An antibody Fv against a helix-turn-helix domain from Faecalicoccus pleomorphus

A tyrosine on one helix, neighboured by both charged and nonpolar side chains, marked the site studied here on a helix-turn-helix domain from Faecalicoccus pleomorphus.

Target sequence: MLLNIDKKETGKQIRRIMDEKGYTCKDIQNYLSLSCVQTVYRWLDGTNLPTLDNLYALSKLMGKPLDAFVVGVYAPDYPSIHIKEKQIQFYYA

Starting antibody: VH: QVHLVQSGAEVKEPGSSVTVSCKASGGSLSDYTISWVRQAPGQGLEWMGGIVPILGTTTSAQRFQGRVTFTADESTTTVYMDLSSLRSDDTAVYYCARSRGILIEFIPTNLFTILRSWGQGTLVTVSS VL: EIVMTQSPATLSLSSGERATLSCRASRSIEFELAWYQQKPGQAPRLLIYDALLRATGFSARFAGSGSGTEFTLTISSLQSEDSAIYYCQQYHDSEGLTFGQGTKVEIK

The two are predicted to dock like this:
């Protein structure tokens, strides 16, 4: 079974915690030393995921464990699973 | 969700002082910055300054310097705004608002930003 | 200090129409702009921050746009509960926050 990260839901979760702590995109840009604030907007809208280093920094800034930000997509059991092979559509992004 | 409850309306004479309290429930004030904003009747919003309890510091907008003081009581999760030398144009609704989070390990240049949680407002009337 | 100027002062529209509110900063504030909605007798309520991010509890009918010195709040299909005064606010200046003078939106 392949597990994927849901980019959209992860972005929403980052946004939720950001809102709880009252941080702005500029605060995140500055703490993580990002070259442009658009990087943060792309995380929040689900276009991109933060790198592991960026998630670690977010965890420190916001006082939350890493898995508070990341939302996974769990594949259901398939009736005829064996591997077929079929290319599995779930994976980490 | 944090709820900010302010003290009741007051009627004051020119030259006197007023203290408005702002108490948090369902959340914290200690690691957030707190702003004060006023609104004269029929007029817009005006930032007065605020307090950063975890740093023990305050900032006053230039036009209120010398007349406004902000304090905090962590034991009761309450912040206070004291405005002195009142005059008729100080008649307004005074709001407290919780702004951003602060970490001692990362102190930003801009201590006050968006105003997400607002108190209900306190009307202060300065009689003529 | 950074001066925030809003236009128009009053916007009277019919239900279902598209409302467009403008906010101009006297110098660049990048994306550090918030919009607030205030109904009579109530405290302001955060609507948009960082120019583009809609606060929880507001319909997707509300959209913020712009950067630098020119910003817009759009209400795509105006409803009766949207009747209020809308304020923009900058938080770019470390010396303090400033607000625009407000735009009153009313339903004909």
């Amino acid at each position: 079974m392949l597990l994927n990260i849901d980019k959209k839901e992860t972005g929403k979760q980052i946004r939720r915690i950001m809102d709880e702590k009252g941080y702005t995109c500029k605060d995140i840009q500055n703490y993580l030393s990002l070259s442009c604030v658009q990087t943060v907007y792309r995380w929040l809208d689900g276009t991109n995921l933060p790198t592991l280093d960026n998630l670690y920094a977010l965890s420190k800034l916001m006082g939350k464990p890493l898995d508070a930000f990341v939302v996974g997509v769990y594949a259901p059991d398939y009736p005829s699973i064996h591997i077929k092979e079929k290319q599995i559509q779930f994976y980490y992004a | 969700q944090v709820h900010l409850v302010q003290s009741g309306a007051e009627v004051k004479e020119p030259g006197s002082s007023v203290t408005v309290s702002c108490k948090a429930s369902g959340g914290s004030l200690s690691d957030y910055t707190i702003s004060w904003v006023r609104q004269a009747p029929g007029q817009g919003l005006e930032w007065m300054g605020g307090i950063v309890p975890i740093l023990g510091t305050t900032t006053s907008a230039q036009r209120f310097q010398g007349r406004v003081t902000f304090t905090a009581d962590e034991s009761t999760t309450t912040v206070y705004m004291d405005l002195s030398s009142l005059r008729s144009d100080d008649t307004a609704v005074y709001y407290c608002a919780r702004s951003r989070g602060i970490l001692i390990e990362f102190i930003p240049t801009n201590l006050f930003t968006i105003l997400r949680s607002w108190g209900q407002g306190t009307l202060v009337t300065v009689s003529s | 200090e950074i001066v925030m100027t809003q236009s128009p002062a009053t916007l009277s529209l019919s239900s279902g129409e598209r409302a467009t509110l403008s906010c101009r900063a006297s110098r660049s504030i990048e994306f550090e702009l918030a919009w607030y909605q205030q109904k009579p007798g109530q405290a302001p309520r955060l609507l948009i921050y960082d120019a583009l991010l809609r606060a929880t509890g507001f319909s997707a009918r509300f959209a913020g746009s712009g950067s630098g010195t020119e910003f817009t709040l759009t209400i795509s299909s105006l409803q009766s509960e949207d009747s209020a005064i809308y304020y923009c606010q900058q938080y770019h200046d470390s010396e303090g926050l400033t607000f625009g003078q407000g735009t009153k939106v009313e339903i004909k």

All structures were predicted, and changes in binding were computed from them rather than measured. Numbering runs sequentially along each chain. Antibody residues are labelled heavy or light, and unlabelled residues belong to the target. Each mutant was compared with its parent, the best design up to that point.

Initially, the light chain gathered around that tyrosine, Y41, and reached R15, D19 and K26. Heavy CDR-H3 ran from K21 and D27 to N30, Y31 and L61.

The first mutant combined heavy F106G in CDR-H3 with light A55W in CDR-L2. The phenylalanine had packed against N30, Y31 and L61, while the alanine only grazed R15. The pair scored above the parent and was carried forward. Light W55 lay against D19 and heavy G106 made no stable contact; heavy R116 lost its salt bridge to D19, and heavy Y32 its hydrogen bond to the E20 backbone. The added aromatic surface may have outweighed these losses, but neither mutation was tested alone.

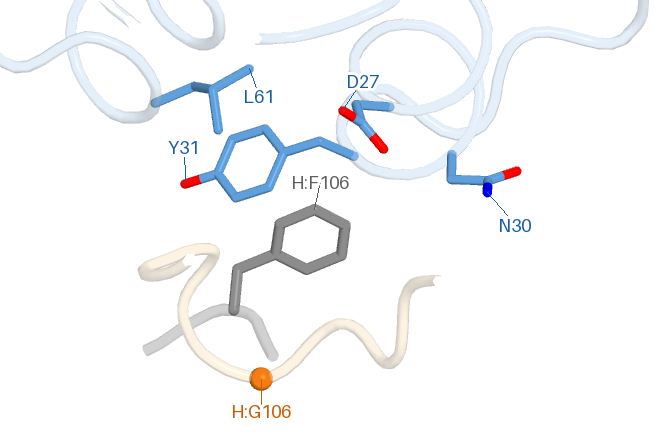
Heavy F106G near D27, N30, Y31 and L61, with the old side chain gray, the new one orange and target residues blue. Here and below, any dashes link polar atoms that lie close in one sampled model; only those that persist from model to model count as bonds in the text.

Heavy R100K in CDR-H3 was paired with light D50W in CDR-L2. The arginine had formed a salt bridge with D27. The aspartate had packed against T24, C25 and Y41, with hydrogen bonds to the C25 backbone and, through its own backbone, to Y41. This mutant came out far behind in the prediction and could not be placed reliably on the target. Tryptophan may have been too bulky for the aspartate's niche, although the lysine could also have contributed.

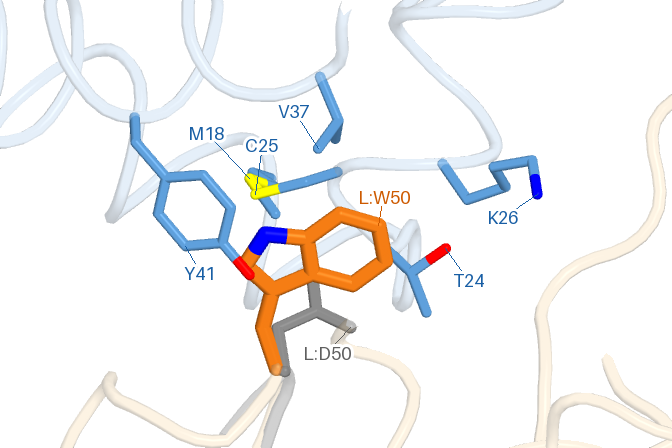
Light D50W, overlaid on the parent's pose, with T24, C25, K26 and Y41.

Heavy L103V and heavy T109I altered CDR-H3 residues that only brushed Y23 and D27, respectively. The mutant scored below the parent. The valine lightly touched Y23 and L61, the isoleucine grazed N30, and heavy I107 gained packing against N30. These contacts did not explain the decline.

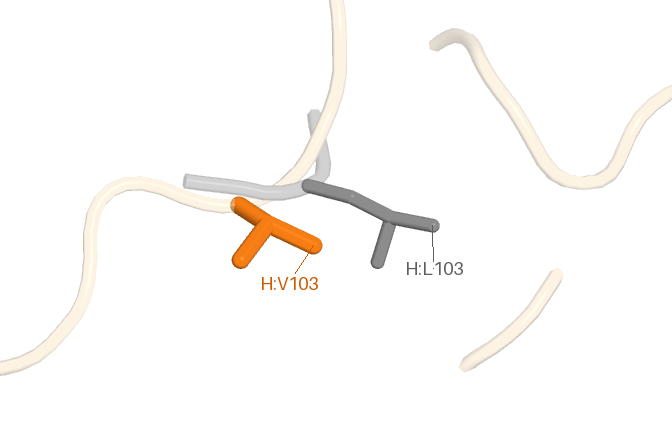
Heavy L103V, with no target residue near enough to be drawn.

Light D50F, made alone, replaced the aspartate that met T24, C25 and Y41. It scored far below the parent, and no dependable binding mode emerged. A ring cannot accept a hydrogen bond from the backbone as a carboxylate does, so both aromatic substitutions here were consistent with a need for a small polar acceptor beside C25.

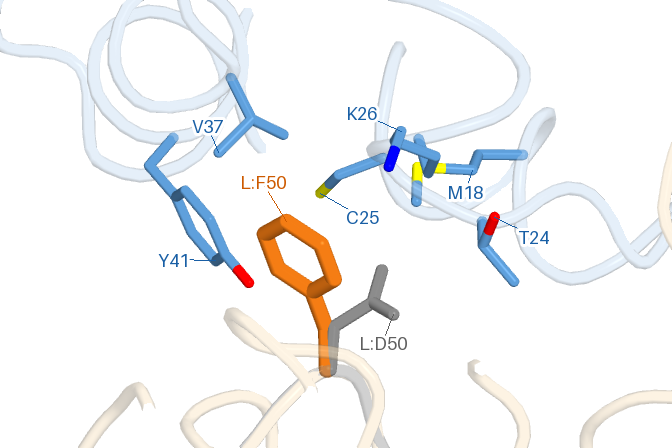
Light D50F, overlaid on the parent's pose, with T24, C25, K26 and Y41.

Light F31T in CDR-L1 came with light L53P in CDR-L2. The phenylalanine had rested on V37 and Y41, and the leucine on R15, Y41 and L44. The prediction put this mutant far behind. Threonine packed against Y41 and hydrogen-bonded to it, but proline held no lasting contact, and light D50 left T24. New contacts from heavy I114 and heavy R116 did not compensate. Lost nonpolar packing was a likely cause, though it could not be assigned to either mutation.

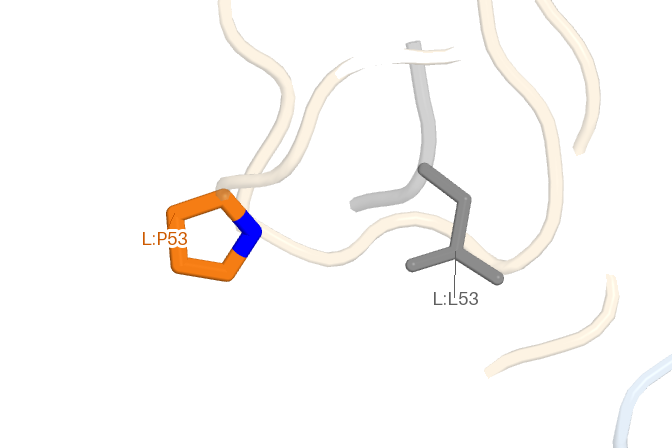
Light L53P, with the parent overlaid on the mutant's pose and no target residue near enough to be drawn.

Light L53I and light W55Q changed the leucine on R15, Y41 and L44 and the tryptophan on D19. Together they scored far below the parent. Isoleucine kept the leucine's partners, whereas glutamine scarcely reached D19, and the framework residue light Y49 lost its contacts with R15 and M18. The heavy chain gained contacts with D19, E20 and T24. Removing the tryptophan may have unsettled light Y49, but an effect of isoleucine's different branching could not be excluded.

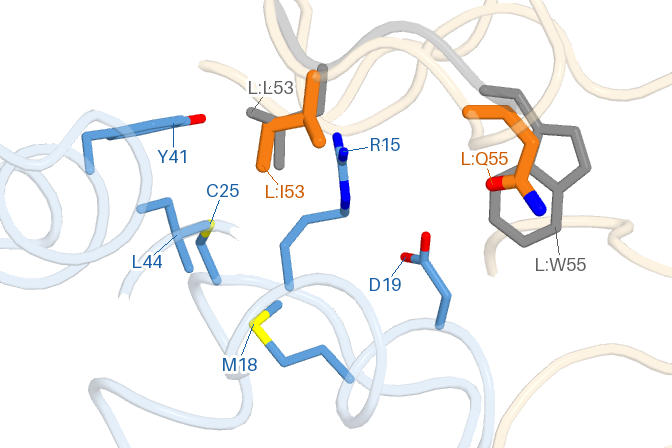
Light L53I and light W55Q with R15, M18, D19, Y41 and L44.

Light W55K exchanged the tryptophan on D19 for a positively charged residue. It came out far behind in the prediction. Lysine still packed against D19 but formed no salt bridge, and hydrogen bonds were lost between light Y49 and R15 and between heavy G101 and K21. Together with the glutamine mutant, this suggested that a broad, rigid ring supported the surrounding interface better than a flexible polar chain.

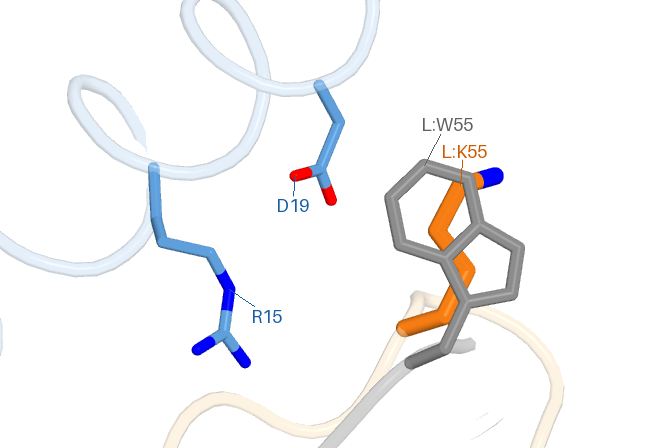
Light W55K with R15 and D19.

Light E32G removed a CDR-L1 glutamate that packed against K26 and formed a salt bridge with it. The mutant scored below the parent. Glycine made no persistent contact, so the cost probably reflected lost charge pairing and packing, perhaps with a looser loop.

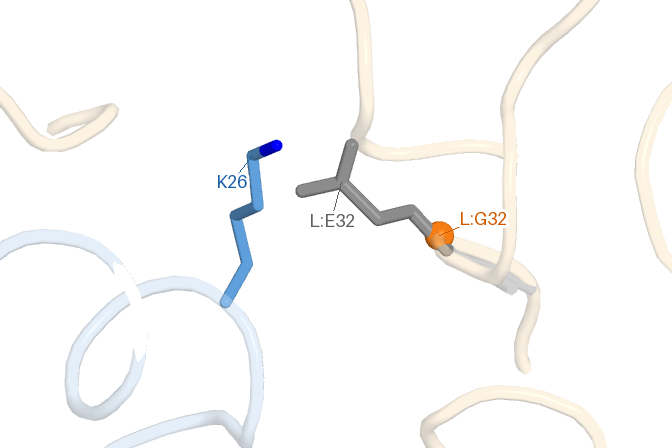
Light E32G with K26.

Heavy G101M added a side chain where CDR-H3 made a backbone-to-backbone hydrogen bond with K21. It fell far behind in the prediction, and its placement was uncertain. Glycine may have allowed a close approach or a backbone conformation unavailable to methionine.

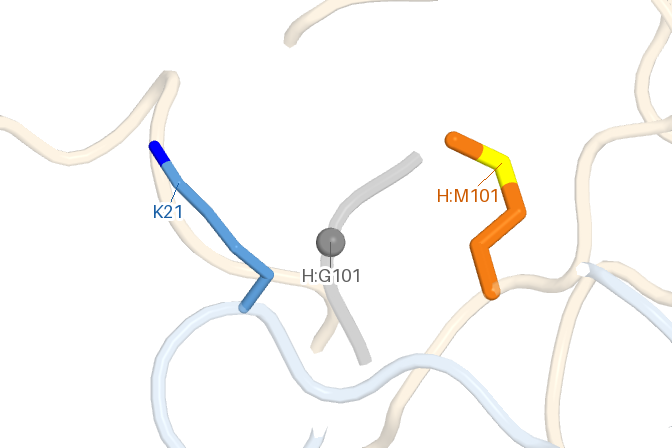
Heavy G101M, overlaid on the parent's pose, with K21.

Light L53E introduced an acid in place of the leucine packed against R15, Y41 and L44. The result scored far below the parent and yielded no reliable complex. Despite the nearby arginine, a charge was probably poorly accommodated against Y41 and L44.

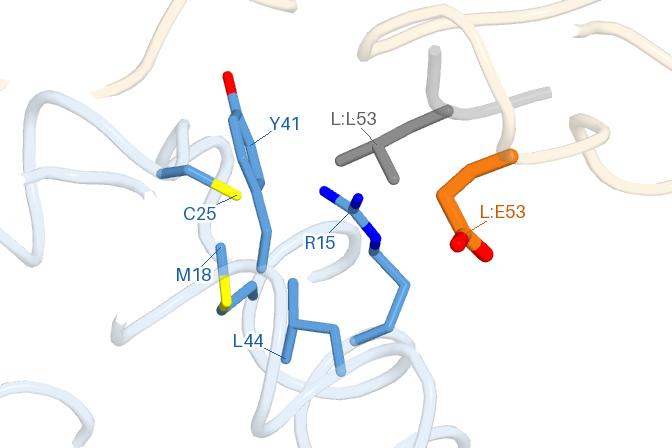
Light L53E with R15, M18, C25, Y41 and L44.

Light L53T put a smaller, uncharged polar residue at the same leucine's position. It too came out far behind, without a trustworthy pose, so charge alone could not account for this position's sensitivity. Every mutant lacking the leucine had fared poorly, suggesting that its nonpolar bulk, and possibly its exact shape, mattered.

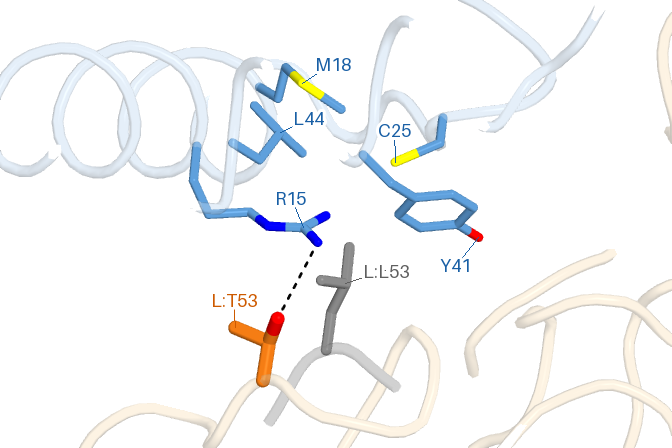
Light L53T with R15, M18, C25, Y41 and L44.

Light F31W enlarged the CDR-L1 ring that lay on V37 and Y41. This mutant scored above the parent and replaced it. Tryptophan kept V37 and reached K26 and Q29, although neither it nor light D50 now packed against Y41. The larger ring probably helped by covering the aliphatic parts of the lysine and glutamine, which the threonine tried earlier had not reached.

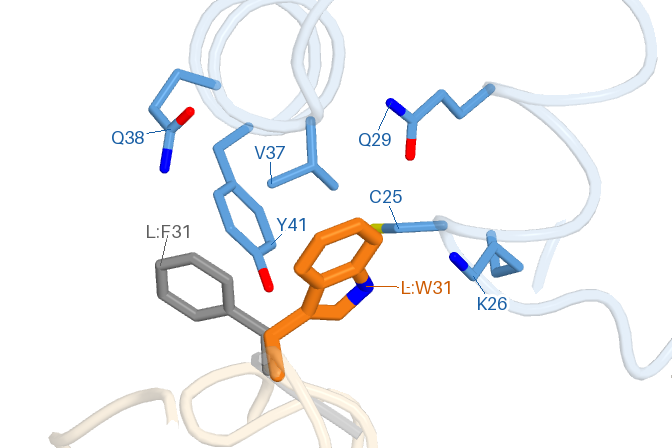
Light F31W with K26, Q29, V37 and Y41.

Heavy Y32F removed the hydroxyl from a CDR-H1 tyrosine that by then had no consistent target contact. It came out ahead in the prediction and became the parent. Phenylalanine settled against G22. Heavy L103 gained packing on D27, and heavy I104 packed against M62 and hydrogen-bonded to Y23 through its backbone, while heavy I107 left Y31 and heavy R116 lost a hydrogen bond to the D19 backbone. The less polar ring may have sat more easily on the glycine, letting CDR-H3 shift.

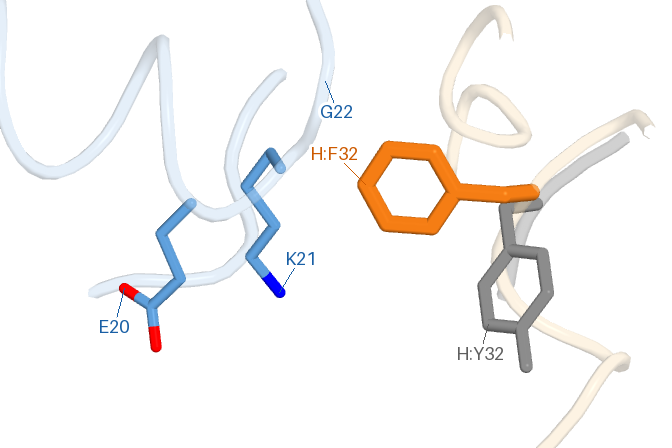
Heavy Y32F with E20, K21 and G22.

Light L52G deleted a CDR-L2 side chain that packed against Y41. The mutant scored below the parent. Glycine made no stable contact, and hydrogen bonds from heavy I104 to Y23 and heavy T109 to N30 disappeared, although light E32 regained a salt bridge with K26 that had lapsed in the parent. The leucine likely supplied useful nonpolar cover for Y41.

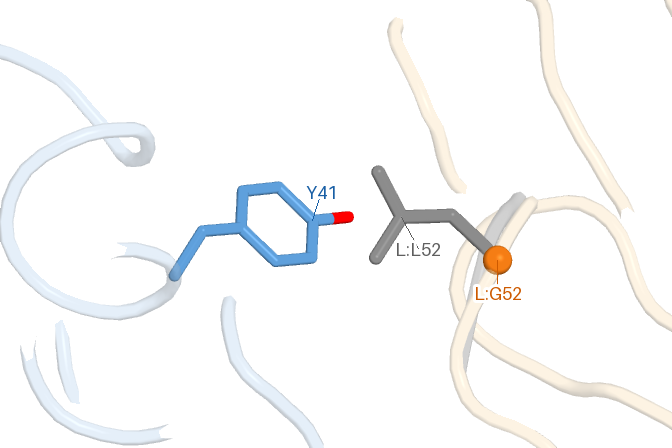
Light L52G with Y41.

Heavy R100W replaced the arginine paired with D27. It came out far behind in the prediction, with no credible placement. Lost charge pairing, added bulk or both may have been responsible. Whether lysine could serve here remained open, since it had been tried only alongside light D50W.

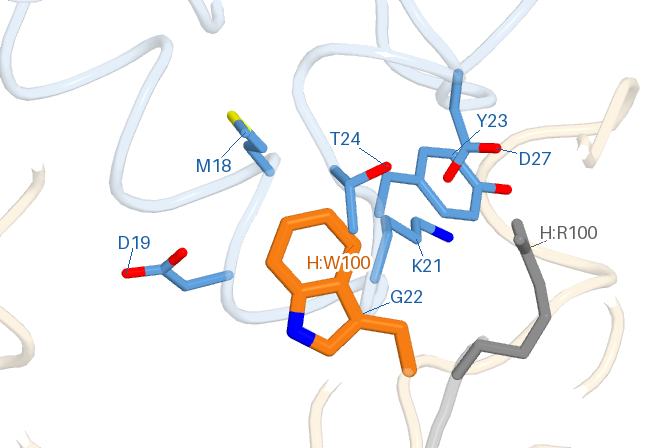
Heavy R100W, overlaid on the parent's pose, with K21, G22, Y23, T24 and D27.

The best design carried heavy Y32F, heavy F106G, light F31W and light A55W. It scored far above the starting antibody, and its interface was predicted with confidence.

Final antibody: VH: QVHLVQSGAEVKEPGSSVTVSCKASGGSLSDFTISWVRQAPGQGLEWMGGIVPILGTTTSAQRFQGRVTFTADESTTTVYMDLSSLRSDDTAVYYCARSRGILIEGIPTNLFTILRSWGQGTLVTVSS VL: EIVMTQSPATLSLSSGERATLSCRASRSIEWELAWYQQKPGQAPRLLIYDALLRWTGFSARFAGSGSGTEFTLTISSLQSEDSAIYYCQQYHDSEGLTFGQGTKVEIK

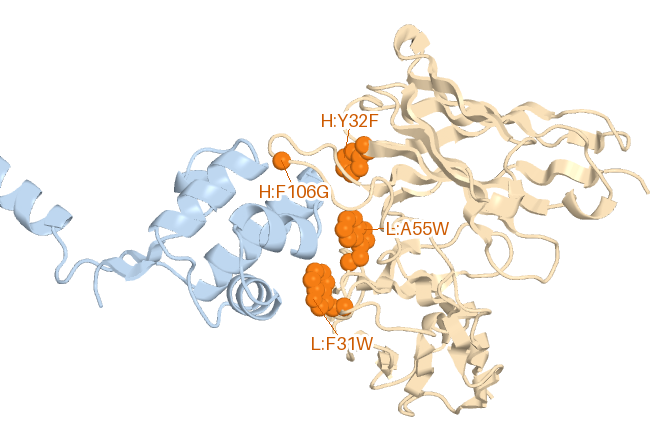
The final complex, with the target pale blue, the antibody pale orange and side chains that differ from the start as orange spheres.

Overall, the predictions favored nonpolar packing around Y41, with leucine at light 52 and especially at light 53, which also met R15 and L44. They favored tryptophan at light 31 across K26, Q29 and V37, tryptophan at light 55 against D19, and phenylalanine at heavy 32 against G22. The preferred polar partners were light D50 at the C25 backbone, heavy R100 at D27 and light E32 at K26, while heavy 101 was best left as glycine. Light Y49 contacted R15, M18 and D19 in the final model but was never varied. The predictions argued against aromatic bulk at light 50 or heavy 100, methionine at heavy 101, flexible polar chains at light 55, polar residues at light 53, and trimming light 32 or light 52 to glycine.